# An antibody Fv against translation initiation factor IF-1

The target was translation initiation factor IF-1, a small protein that binds the bacterial ribosome as protein synthesis begins.

Target sequence: MAKQDMIELDGVVVDTLPNAAFKVKLENGHEILAHVSGKIRMHHIRILPGDRVTVEISPYDLTRGRITFRRK

Starting Fv: VH: QVQLVQSGAEMKKPGSSVKVSCKASGGPLSIFQIDWVRQAPGQGLEWMGGIFPLFGTIKYAEKFQGRLTITADRATNTAYMELSSLRFEDTAIYYCARQIVYKIRGYDDEYWGQGTLVTVSS VL: DIVMTQSPLSLPVTPGEPASISCRSNQSLEKNGLPPKYNWYLQRPGQSPQVLIYFESNRAPGVPDRFSGSGSGTDFTLKISRVEAEDVGVYYCMQYLDSTTTFGPGTKVDIK

Here is the predicted structure of the unmutated complex.
């Protein structure tokens, strides 16, 4: 499936949740549940509260996002 | 081929309200932020507010809080602004825009409507 | 309340020569290590505004490569390497940091 229409927003991790899920406050003020991407997992990048992240969101499922990038 | 077409010019009296429509063709509005920007005669651009329909997010410039209402109708692919309690200084051209302020994969285009002249006079 | 200023407000130009427009914000447009949130616009006489540069330095489709944007923090510059007659109009910078958007006052570019 094409990844066209995916929305990329920056945000800050506000809380960690079970099963490698995270609560992220996006730059538009919206809070979203996000999981790390496979790339983040394969590189063993640890995500902590306060980290700045880029979240990829499908317009067809706004309940979840995917963390694709951690900025230091 | 995306085009934003706005409703026609309006002549209004002080104290009344105006509603301006912005209909998109050739592409959806709902996954984009749609902003309203006005320009008084001989003046610069002034951001009024905007809507991101997908998230239900609506923002207003502080100056317009309380008298500006922005909405969108996904079924008709149309955004609206309504400005109440009109004053003489509200005479301006009102633009809608689908601006590039978020990265959406596969989209790098920004579109503006043709503008709607609203004249407030006695 | 983010305030944008521009310099100069009026810029007479000679075709073929370079031109430069400055934009300044009263607070950094770079937050939390993220790139600055601003775009550049041109409004030609009698037309709607059009984006020239988005996300700091990306030229919009159809914009010639003589236009470039740069800057950081609070100071941003639009450059035109060789001005052409079609470049006449008013240039605006626009910040979109956080929940608000603000345009600069505009720089009117005219042929001398």
């Amino acid at each position: 499936m094409a990844k066209q229409d995916m929305i990329e927003l920056d945000g800050v991790v506000v809380d960690t949740l079970p099963n490698a899920a995270f609560k992220v406050k996006l730059e538009n003020g919206h809070e979203i549940l996000a999981h790390v991407s496979g790339k983040i997992r394969m590189h063993h990048i640890r995500i902590l509260p306060g980290d700045r992240v880029t979240v990829e969101i499908s317009p067809y499922d706004l309940t979840r996002g995917r963390i694709t990038f951690r900025r230091k | 081929q995306v085009q934003l077409v706005q409703s026609g010019a309006e002549m209004k009296k002080p104290g009344s309200s105006v509603k301006v429509s912005c209909k998109a063709s050739g592409g959806p509005l709902s996954i984009f932020q749609i902003d309203w920007v006005r320009q008084a005669p001989g003046q610069g651009l002034e951001w009024m507010g905007g809507i991101f329909p997908l998230f239900g997010t609506i923002k207003y410039a502080e100056k317009f809080q309380g008298r500006l209402t922005i909405t969108a109708d996904r079924a008709t692919n149309t955004a609206y602004m309504e400005l109440s309690s009109l004053r003489f200084e509200d005479t301006a051209i009102y633009y809608c825009a689908r601006q590039i302020v978020y990265k959406i994969r596969g989209y790098d285009d920004e579109y503006w409507g043709q503008g709607t002249l609203v004249t407030v006079s006695s | 309340d983010i305030v944008m200023t521009q310099s100069p407000l009026s810029l007479p130009v000679t075709p073929g020569e370079p031109a430069s427009i400055s934009c300044r914000s009263n607070q950094s447009l770079e937050k939390n290590g993220l790139p600055p949130k601003y775009n550049w616009y041109l409004q030609r006489p009698g037309q709607s505004p059009q984006v020239l540069i988005y996300f700091e330095s990306n030229r919009a489709p159809g914009v010639p490569d003589r236009f470039s944007g740069s800057g950081s923090g609070t100071d941003f510059t639009l450059k035109i390497s060789r001005v052409e007659a079609e470049d006449v109009g008013v240039y605006y910078c626009m910040q979109y940091l956080d929940s608000t958007t603000t345009f600069g006052p505009g720089t009117k570019v005219d042929i001398k």

The site on IF-1 comprised the strand from Ile7 to Val12, the loop preceding it, and nearby residues including Glu27, Asn28, His30, Arg52, Pro59 and Leu62. Numbering is sequential along each chain and follows no antibody scheme.

All structures and binding changes here were computed, and none was observed experimentally. Each mutant was compared with the parent sequence, meaning the best design up to that point. The starting Fv had no reliable pose on the target.

## The heavy-chain loops and CDR-L1

Heavy-chain F55Y+K103D with light-chain N32Y+G33R was predicted to bind worse than the parent sequence. Neither Fv could be placed with confidence, so no contact explained the loss.

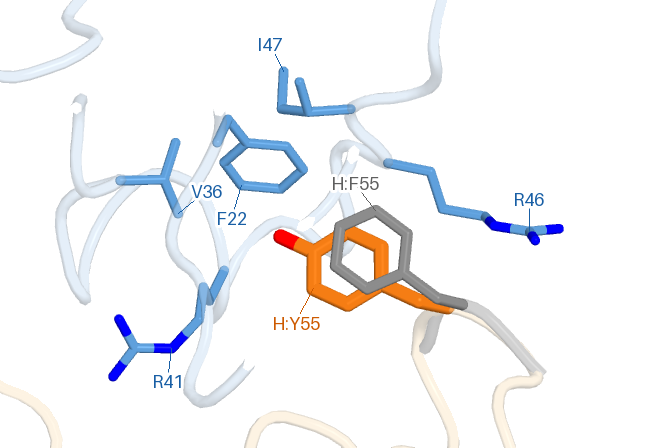
Heavy-chain F55Y, with the parent overlaid on the mutant's pose, shows the old side chain in gray, the new in orange, and target residues including Phe22 and Arg41 in blue. The close-ups each come from a single predicted structure, whose polar contacts are dashed; a bond that most other predictions lack is treated as absent in the text.

Between the parent sequence and heavy-chain F55L+R105V+G106P with light-chain P35T, neither was the better predicted binder. The mutant did adopt a defined pose: heavy-chain Leu55 lay against target His30, Val105 hydrogen-bonded backbone to backbone with target Met6, and Pro106 grazed target Asp5. Light-chain Thr35 made no lasting contact. The swaps were not kept.

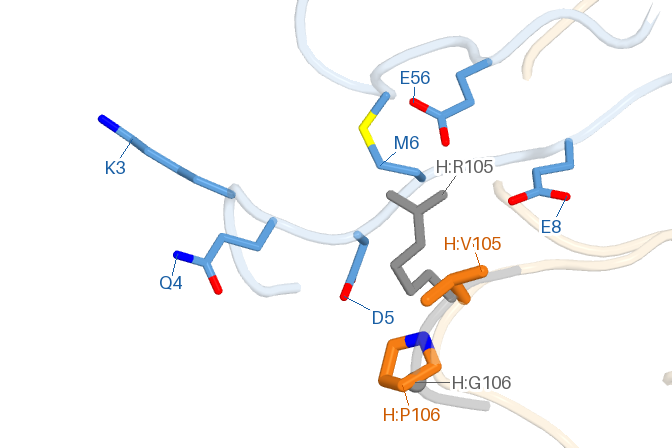
Heavy-chain R105V+G106P is shown with target Lys3 through Met6, Glu8 and Glu56.

The heavy-chain I104A+R105N mutant was computed to engage IF-1 less strongly than the parent sequence did. It trimmed a hydrophobic side chain and removed a charge from CDR-H3, but without a trustworthy pose the cause stayed open.

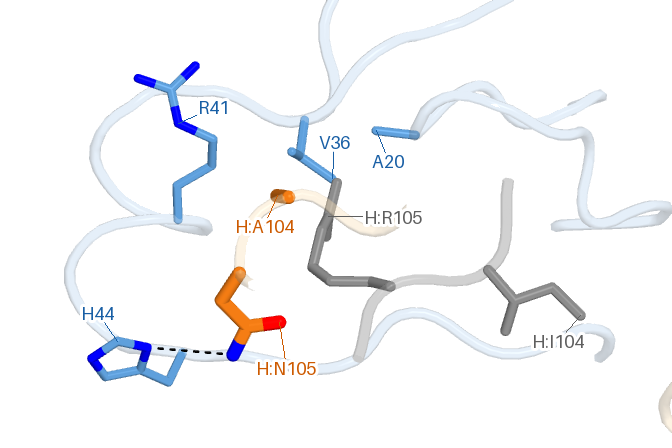
Heavy-chain I104A+R105N is shown with target Ala20, Val36, Arg41 and His44.

When heavy-chain K103F+R105V was introduced, the predicted verdict was impairment. Exchanging two CDR-H3 positive charges for hydrophobic groups left the placement uncertain, with no contacts to interpret.

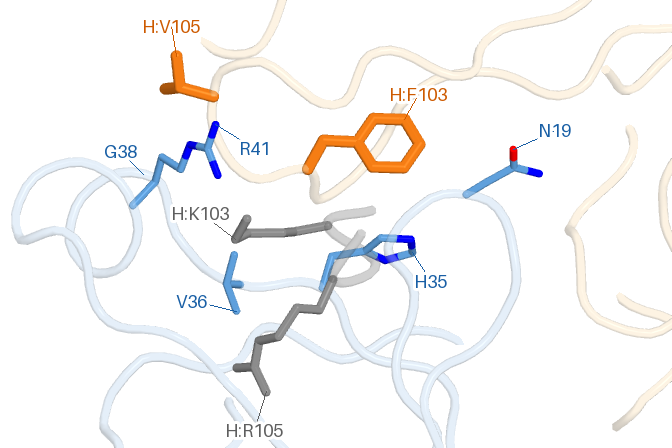
Heavy-chain K103F+R105V is shown with target Asn19, His35, Val36 and Arg41.

Heavy-chain I104V with light-chain P35R came out ahead in predicted binding and became the parent sequence. The Fv now had a defined pose, in which heavy-chain Val104, one carbon smaller than isoleucine, rested against target Asp5. Light-chain Arg35 found no steady partner, although losing proline may have freed CDR-L1. Either swap could have been responsible.

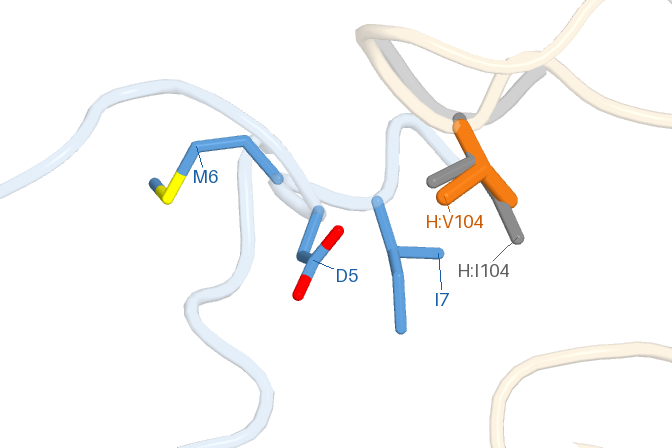
Heavy-chain I104V is shown with target Asp5, Met6 and Ile7.

## Around target His30 and Asp5

Of the parent sequence and heavy-chain F55T+V104D+Y107K with light-chain K37R, the parent was by far the better predicted binder. Its heavy-chain Phe55 had nestled among target Leu9, His30, Ile57 and Leu62, while heavy-chain Val104 touched target Asp5 and Tyr107 hydrogen-bonded to it. Light-chain Lys37 had formed salt bridges with target Asp10 and Glu27.

The mutant had no dependable pose. Threonine plausibly underfilled the hydrophobic patch, and the new aspartate may have repelled target Asp5, but the effects could not be separated.

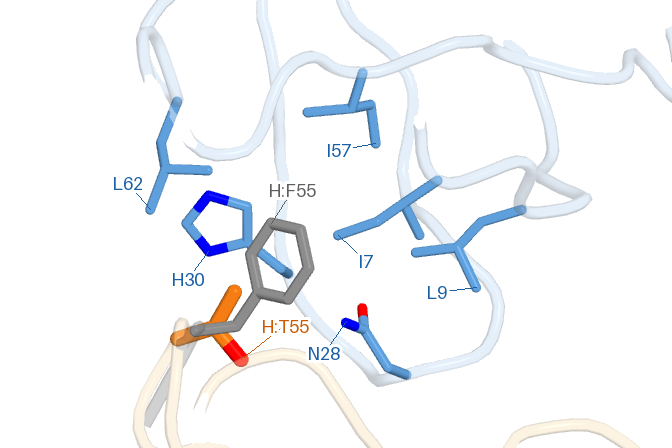
Heavy-chain F55T is overlaid on the parent's pose among target Leu9, His30, Ile57 and Leu62.

The heavy-chain T57D+Y107H mutant was modelled to engage IF-1 more strongly than the parent sequence, and was carried forward. In CDR-H2, Thr57 had only brushed target Asn28 and His30, whereas Asp57 lay against that histidine and hydrogen-bonded to it. In CDR-H3, His107 preserved tyrosine's hydrogen bond to target Asp5 with less packing. Light-chain Leu34 also gained contact with target Glu27. Neither swap was tested alone.

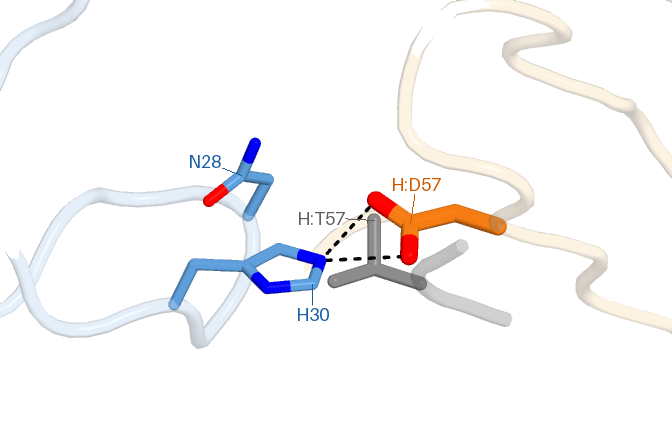
Heavy-chain T57D is shown with target Asn28 and His30.

## The flanks, near target Asp10 and Asn28

With heavy-chain I31P and light-chain L34I, the prediction was weaker binding. Heavy-chain residue 31, in CDR-H1, moved from target Asp5 to Ile7. Light-chain Leu34 had covered target Asp10, Gly11, Val12 and Glu27; isoleucine instead lay on target Phe69 and Arg71, with backbone hydrogen bonds to Asp10 and Arg71. Light-chain Arg35 gained a salt bridge to target Glu8, but heavy-chain Arg105 approached target Arg66, a possible repulsion.

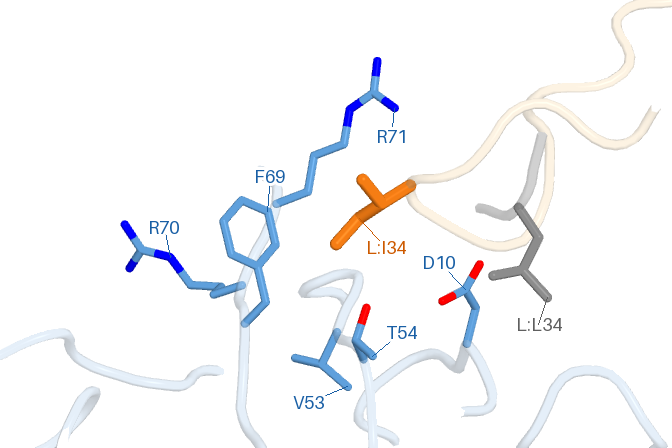
Light-chain L34I is shown with target Asp10, Phe69 and Arg71.

Heavy-chain D57H+V104K fell behind the parent sequence in computed binding. Heavy-chain His57 gave up the hydrogen bond to target His30 for one to the backbone of Asn28. Heavy-chain Lys104 lost valine's contact with target Asp5 and sat near the similarly charged target Arg66. Heavy-chain Phe52 and Phe55 also came off target Ile7 and Leu9, respectively, so both repulsion and poorer packing may have contributed.

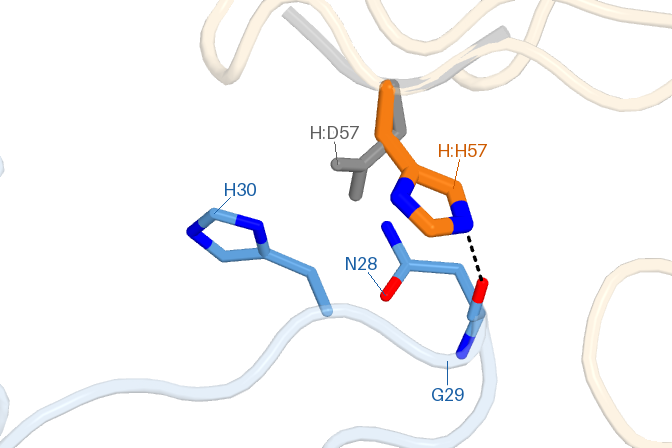
Heavy-chain D57H is shown with target Asn28, Gly29 and His30.

Between the parent sequence and heavy-chain D57S with light-chain L34T, the prediction favored neither, and the parent stayed. Heavy-chain Ser57 lost the hydrogen bond to target His30. Light-chain Thr34 left target Val12 and Glu27, hydrogen-bonding to Asp10, Thr54 and Arg71, while its loop neighbors added backbone bonds. Those gains may have offset the losses, or the exchanged contacts may have mattered little.

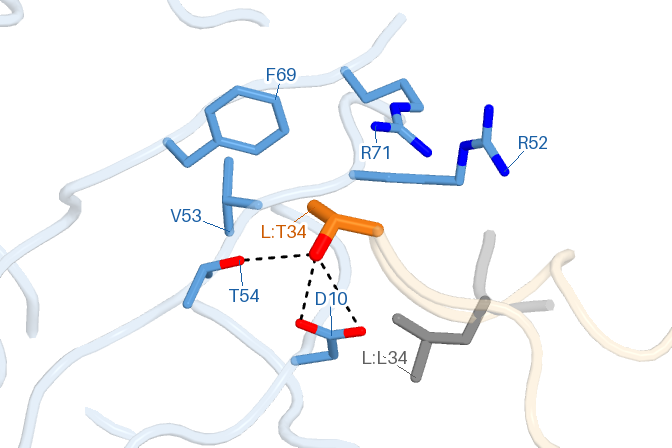
Light-chain L34T is shown with target Asp10, Arg52, Thr54 and Arg71.

## The hydrophobic patch and its surroundings

The mutant combining heavy-chain L54Y with light-chain R35H was predicted to engage IF-1 far less strongly than the parent sequence. Heavy-chain Leu54 had sat against target Pro59 and Leu62, and light-chain Arg35 had lain near target Arg52 and Arg71. Histidine might have eased that crowding of positive charge, yet no reliable pose remained. Tyrosine may have been too bulky for the leucine's place.

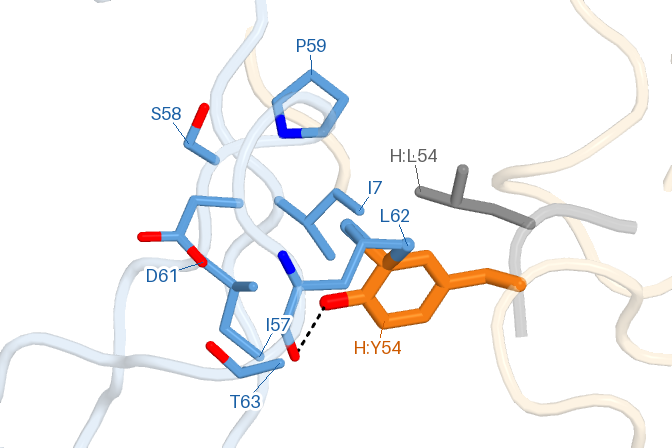
Heavy-chain L54Y is shown with target Ile7, Ile57, Pro59 and Leu62.

When heavy-chain L54M+F55D was introduced, the computed verdict was severe impairment. The original CDR-H2 pair had covered target Leu9, His30, Pro59 and Leu62, and the mutant could no longer be placed securely. Burying a carboxylate on a largely nonpolar surface is costly, which made aspartate the likelier cause.

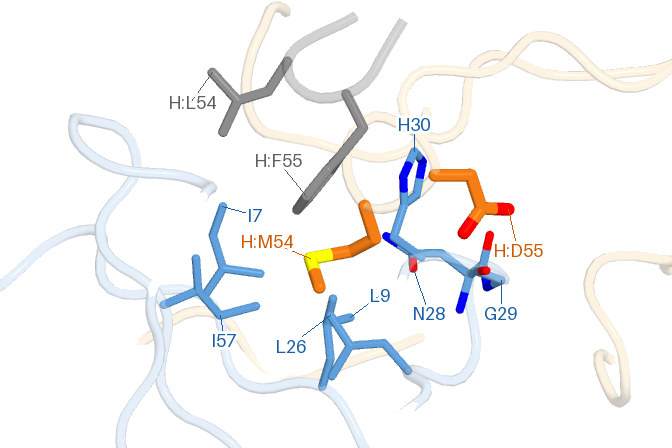
Heavy-chain L54M+F55D is overlaid on the parent's pose near target Ile7, Leu9, His30 and Ile57.

Heavy-chain Y102H+V104L was far worse than the parent sequence in predicted binding. In CDR-H3, Tyr102 had lain across target Ile7 and Leu9, with Val104 against target Asp5. The mutant lacked a settled pose. A smaller, more polar ring probably suited those aliphatic side chains poorly, and leucine may have crowded valine's place.

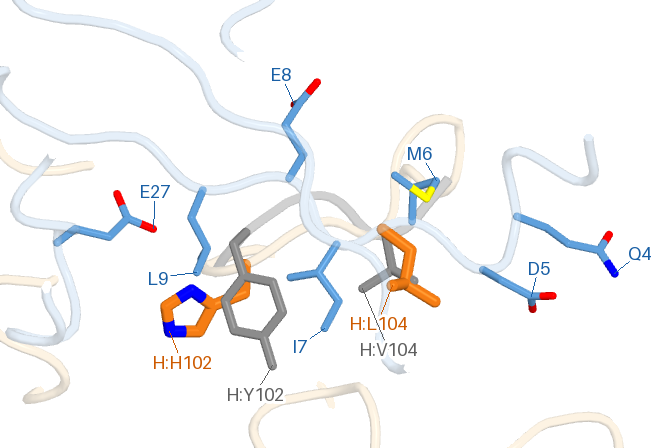
Heavy-chain Y102H+V104L is shown with target Gln4 through Leu9 and Glu27.

Of the parent sequence and heavy-chain I31V+L54M with light-chain G33D+L34V, the parent was the better modelled binder. Heavy-chain Met54 retained leucine's contacts and added target Ile7, while heavy-chain residue 31 shifted from target Asp5 to Pro59. Light-chain Gly33 had scarcely met the target, but Asp33 brought negative charge near target Asp10 and Glu27. Light-chain Val34 left target Val12 and Glu27 for the area around Phe69. Repulsion and rearrangement may have outweighed a new salt bridge from light-chain Arg35 to target Asp10.

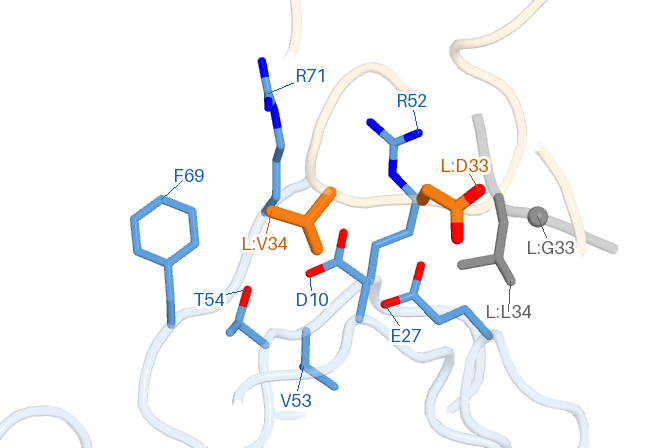
Light-chain G33D+L34V is shown with target Asp10, Glu27, Phe69 and Arg71.

## The Asn28 rim, the Glu8 strand and Arg52

The mutant pairing heavy-chain D57T with light-chain D98Q was predicted to engage IF-1 more strongly, and became the parent sequence. Restoring heavy-chain Thr57 removed the hydrogen bond to target His30, leaving a glancing contact with Asn28. In CDR-L3, Asp98 had had no stable partner, and Gln98 just reached target Glu27. Heavy-chain Arg105 gained packing against target Met6. These contacts explained little, though shedding negative charge near an acidic surface may have helped.

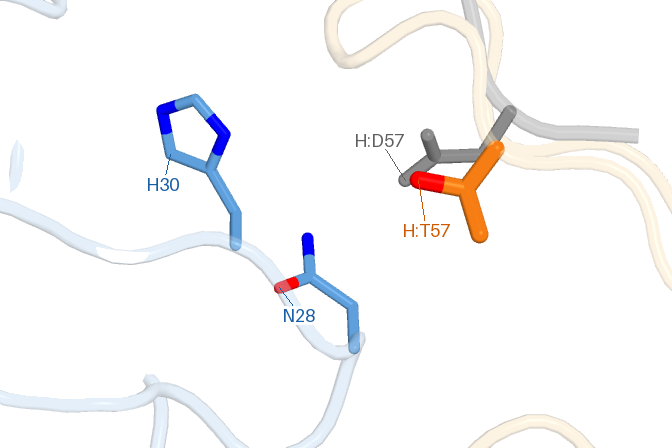
Heavy-chain D57T is shown with target Asn28 and His30.

With heavy-chain Y102F+K103R and light-chain L29E+S99M, the predicted verdict was improvement, and all four swaps were kept. Heavy-chain Phe102 still covered target Ile7 and Leu9, so the hydroxyl appeared dispensable. Heavy-chain Arg103 retained lysine's packing and backbone pairing with target Glu8, and heavy-chain Val104 gained target Ile7. Light-chain Met99 settled against target Asn28, which serine had only skimmed, while light-chain residue 29 stayed clear of the interface. Better packing was a plausible explanation, but no single swap could take the credit.

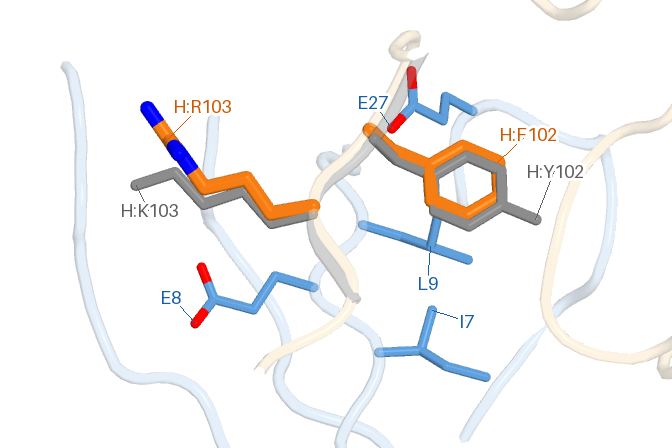
Heavy-chain Y102F+K103R is shown with target Ile7, Glu8, Leu9 and Glu27.

Heavy-chain T57D with light-chain E30A was computed to be about equivalent to the parent sequence and was not adopted. Heavy-chain Asp57 replaced a faint contact with hydrogen bonds to target Asn28 and His30, while light-chain Ala30 forfeited glutamate's salt bridge to target Arg52. The effects may have cancelled.

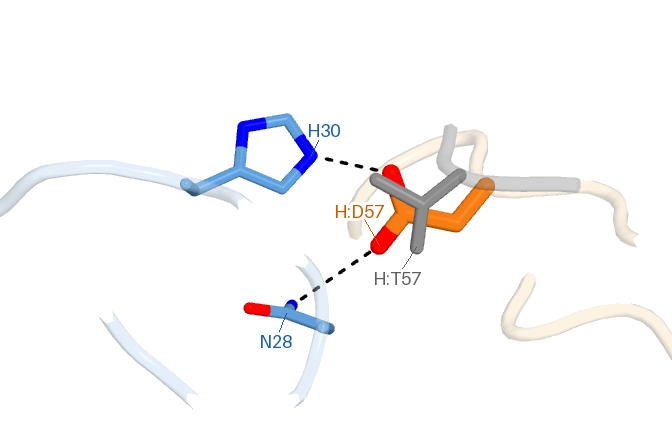
Heavy-chain T57D is shown with target Asn28 and His30.

## The whole interface

The best design carried heavy-chain Y102F+K103R+I104V+Y107H and light-chain L29E+P35R+D98Q+S99M. It was predicted to bind far better than the starting Fv, with a confidently modelled interface.

Final Fv: VH: QVQLVQSGAEMKKPGSSVKVSCKASGGPLSIFQIDWVRQAPGQGLEWMGGIFPLFGTIKYAEKFQGRLTITADRATNTAYMELSSLRFEDTAIYYCARQIVFRVRGHDDEYWGQGTLVTVSS VL: DIVMTQSPLSLPVTPGEPASISCRSNQSEEKNGLRPKYNWYLQRPGQSPQVLIYFESNRAPGVPDRFSGSGSGTDFTLKISRVEAEDVGVYYCMQYLQMTTTFGPGTKVDIK

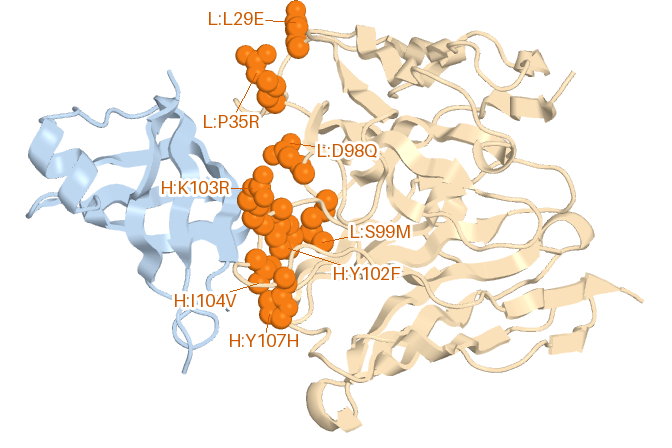
The final complex shows IF-1 in pale blue, the Fv in pale orange, and side chains changed from the start as orange spheres.

The predictions favored a hydrophobic center built from the heavy chain: Phe52 and Phe102 over target Ile7 and Leu9, Leu54 against target Pro59 and Leu62, and Phe55 among target Leu9, His30, Ile57 and Leu62. Beside it, heavy-chain Arg103 and Arg105 paired their backbones with target Glu8 and Met6, and the Arg105 side chain bridged to target Glu8 and Glu56. Target Asp5 was suited by a compact valine at heavy-chain 104 and a hydrogen-bonding ring at 107.

On the light chain, the favored arrangement put Lys37 by target Asp10 and Glu27, Glu30 by target Arg52, Leu34 over target Val12, and Met99 against target Asn28. A hydrogen bond from heavy-chain 57 appeared optional.

Because swaps always came in groups, the cautions were inferences. The predictions argued against small polar or acidic residues at heavy-chain 55, tyrosine at 54, histidine at 102, charged or larger residues at 104, and an acid at light-chain 33. Every large predicted loss included a swap at heavy-chain 54, 55 or 102, so the clearest preference was for well-fitted nonpolar side chains over the target's hydrophobic patch.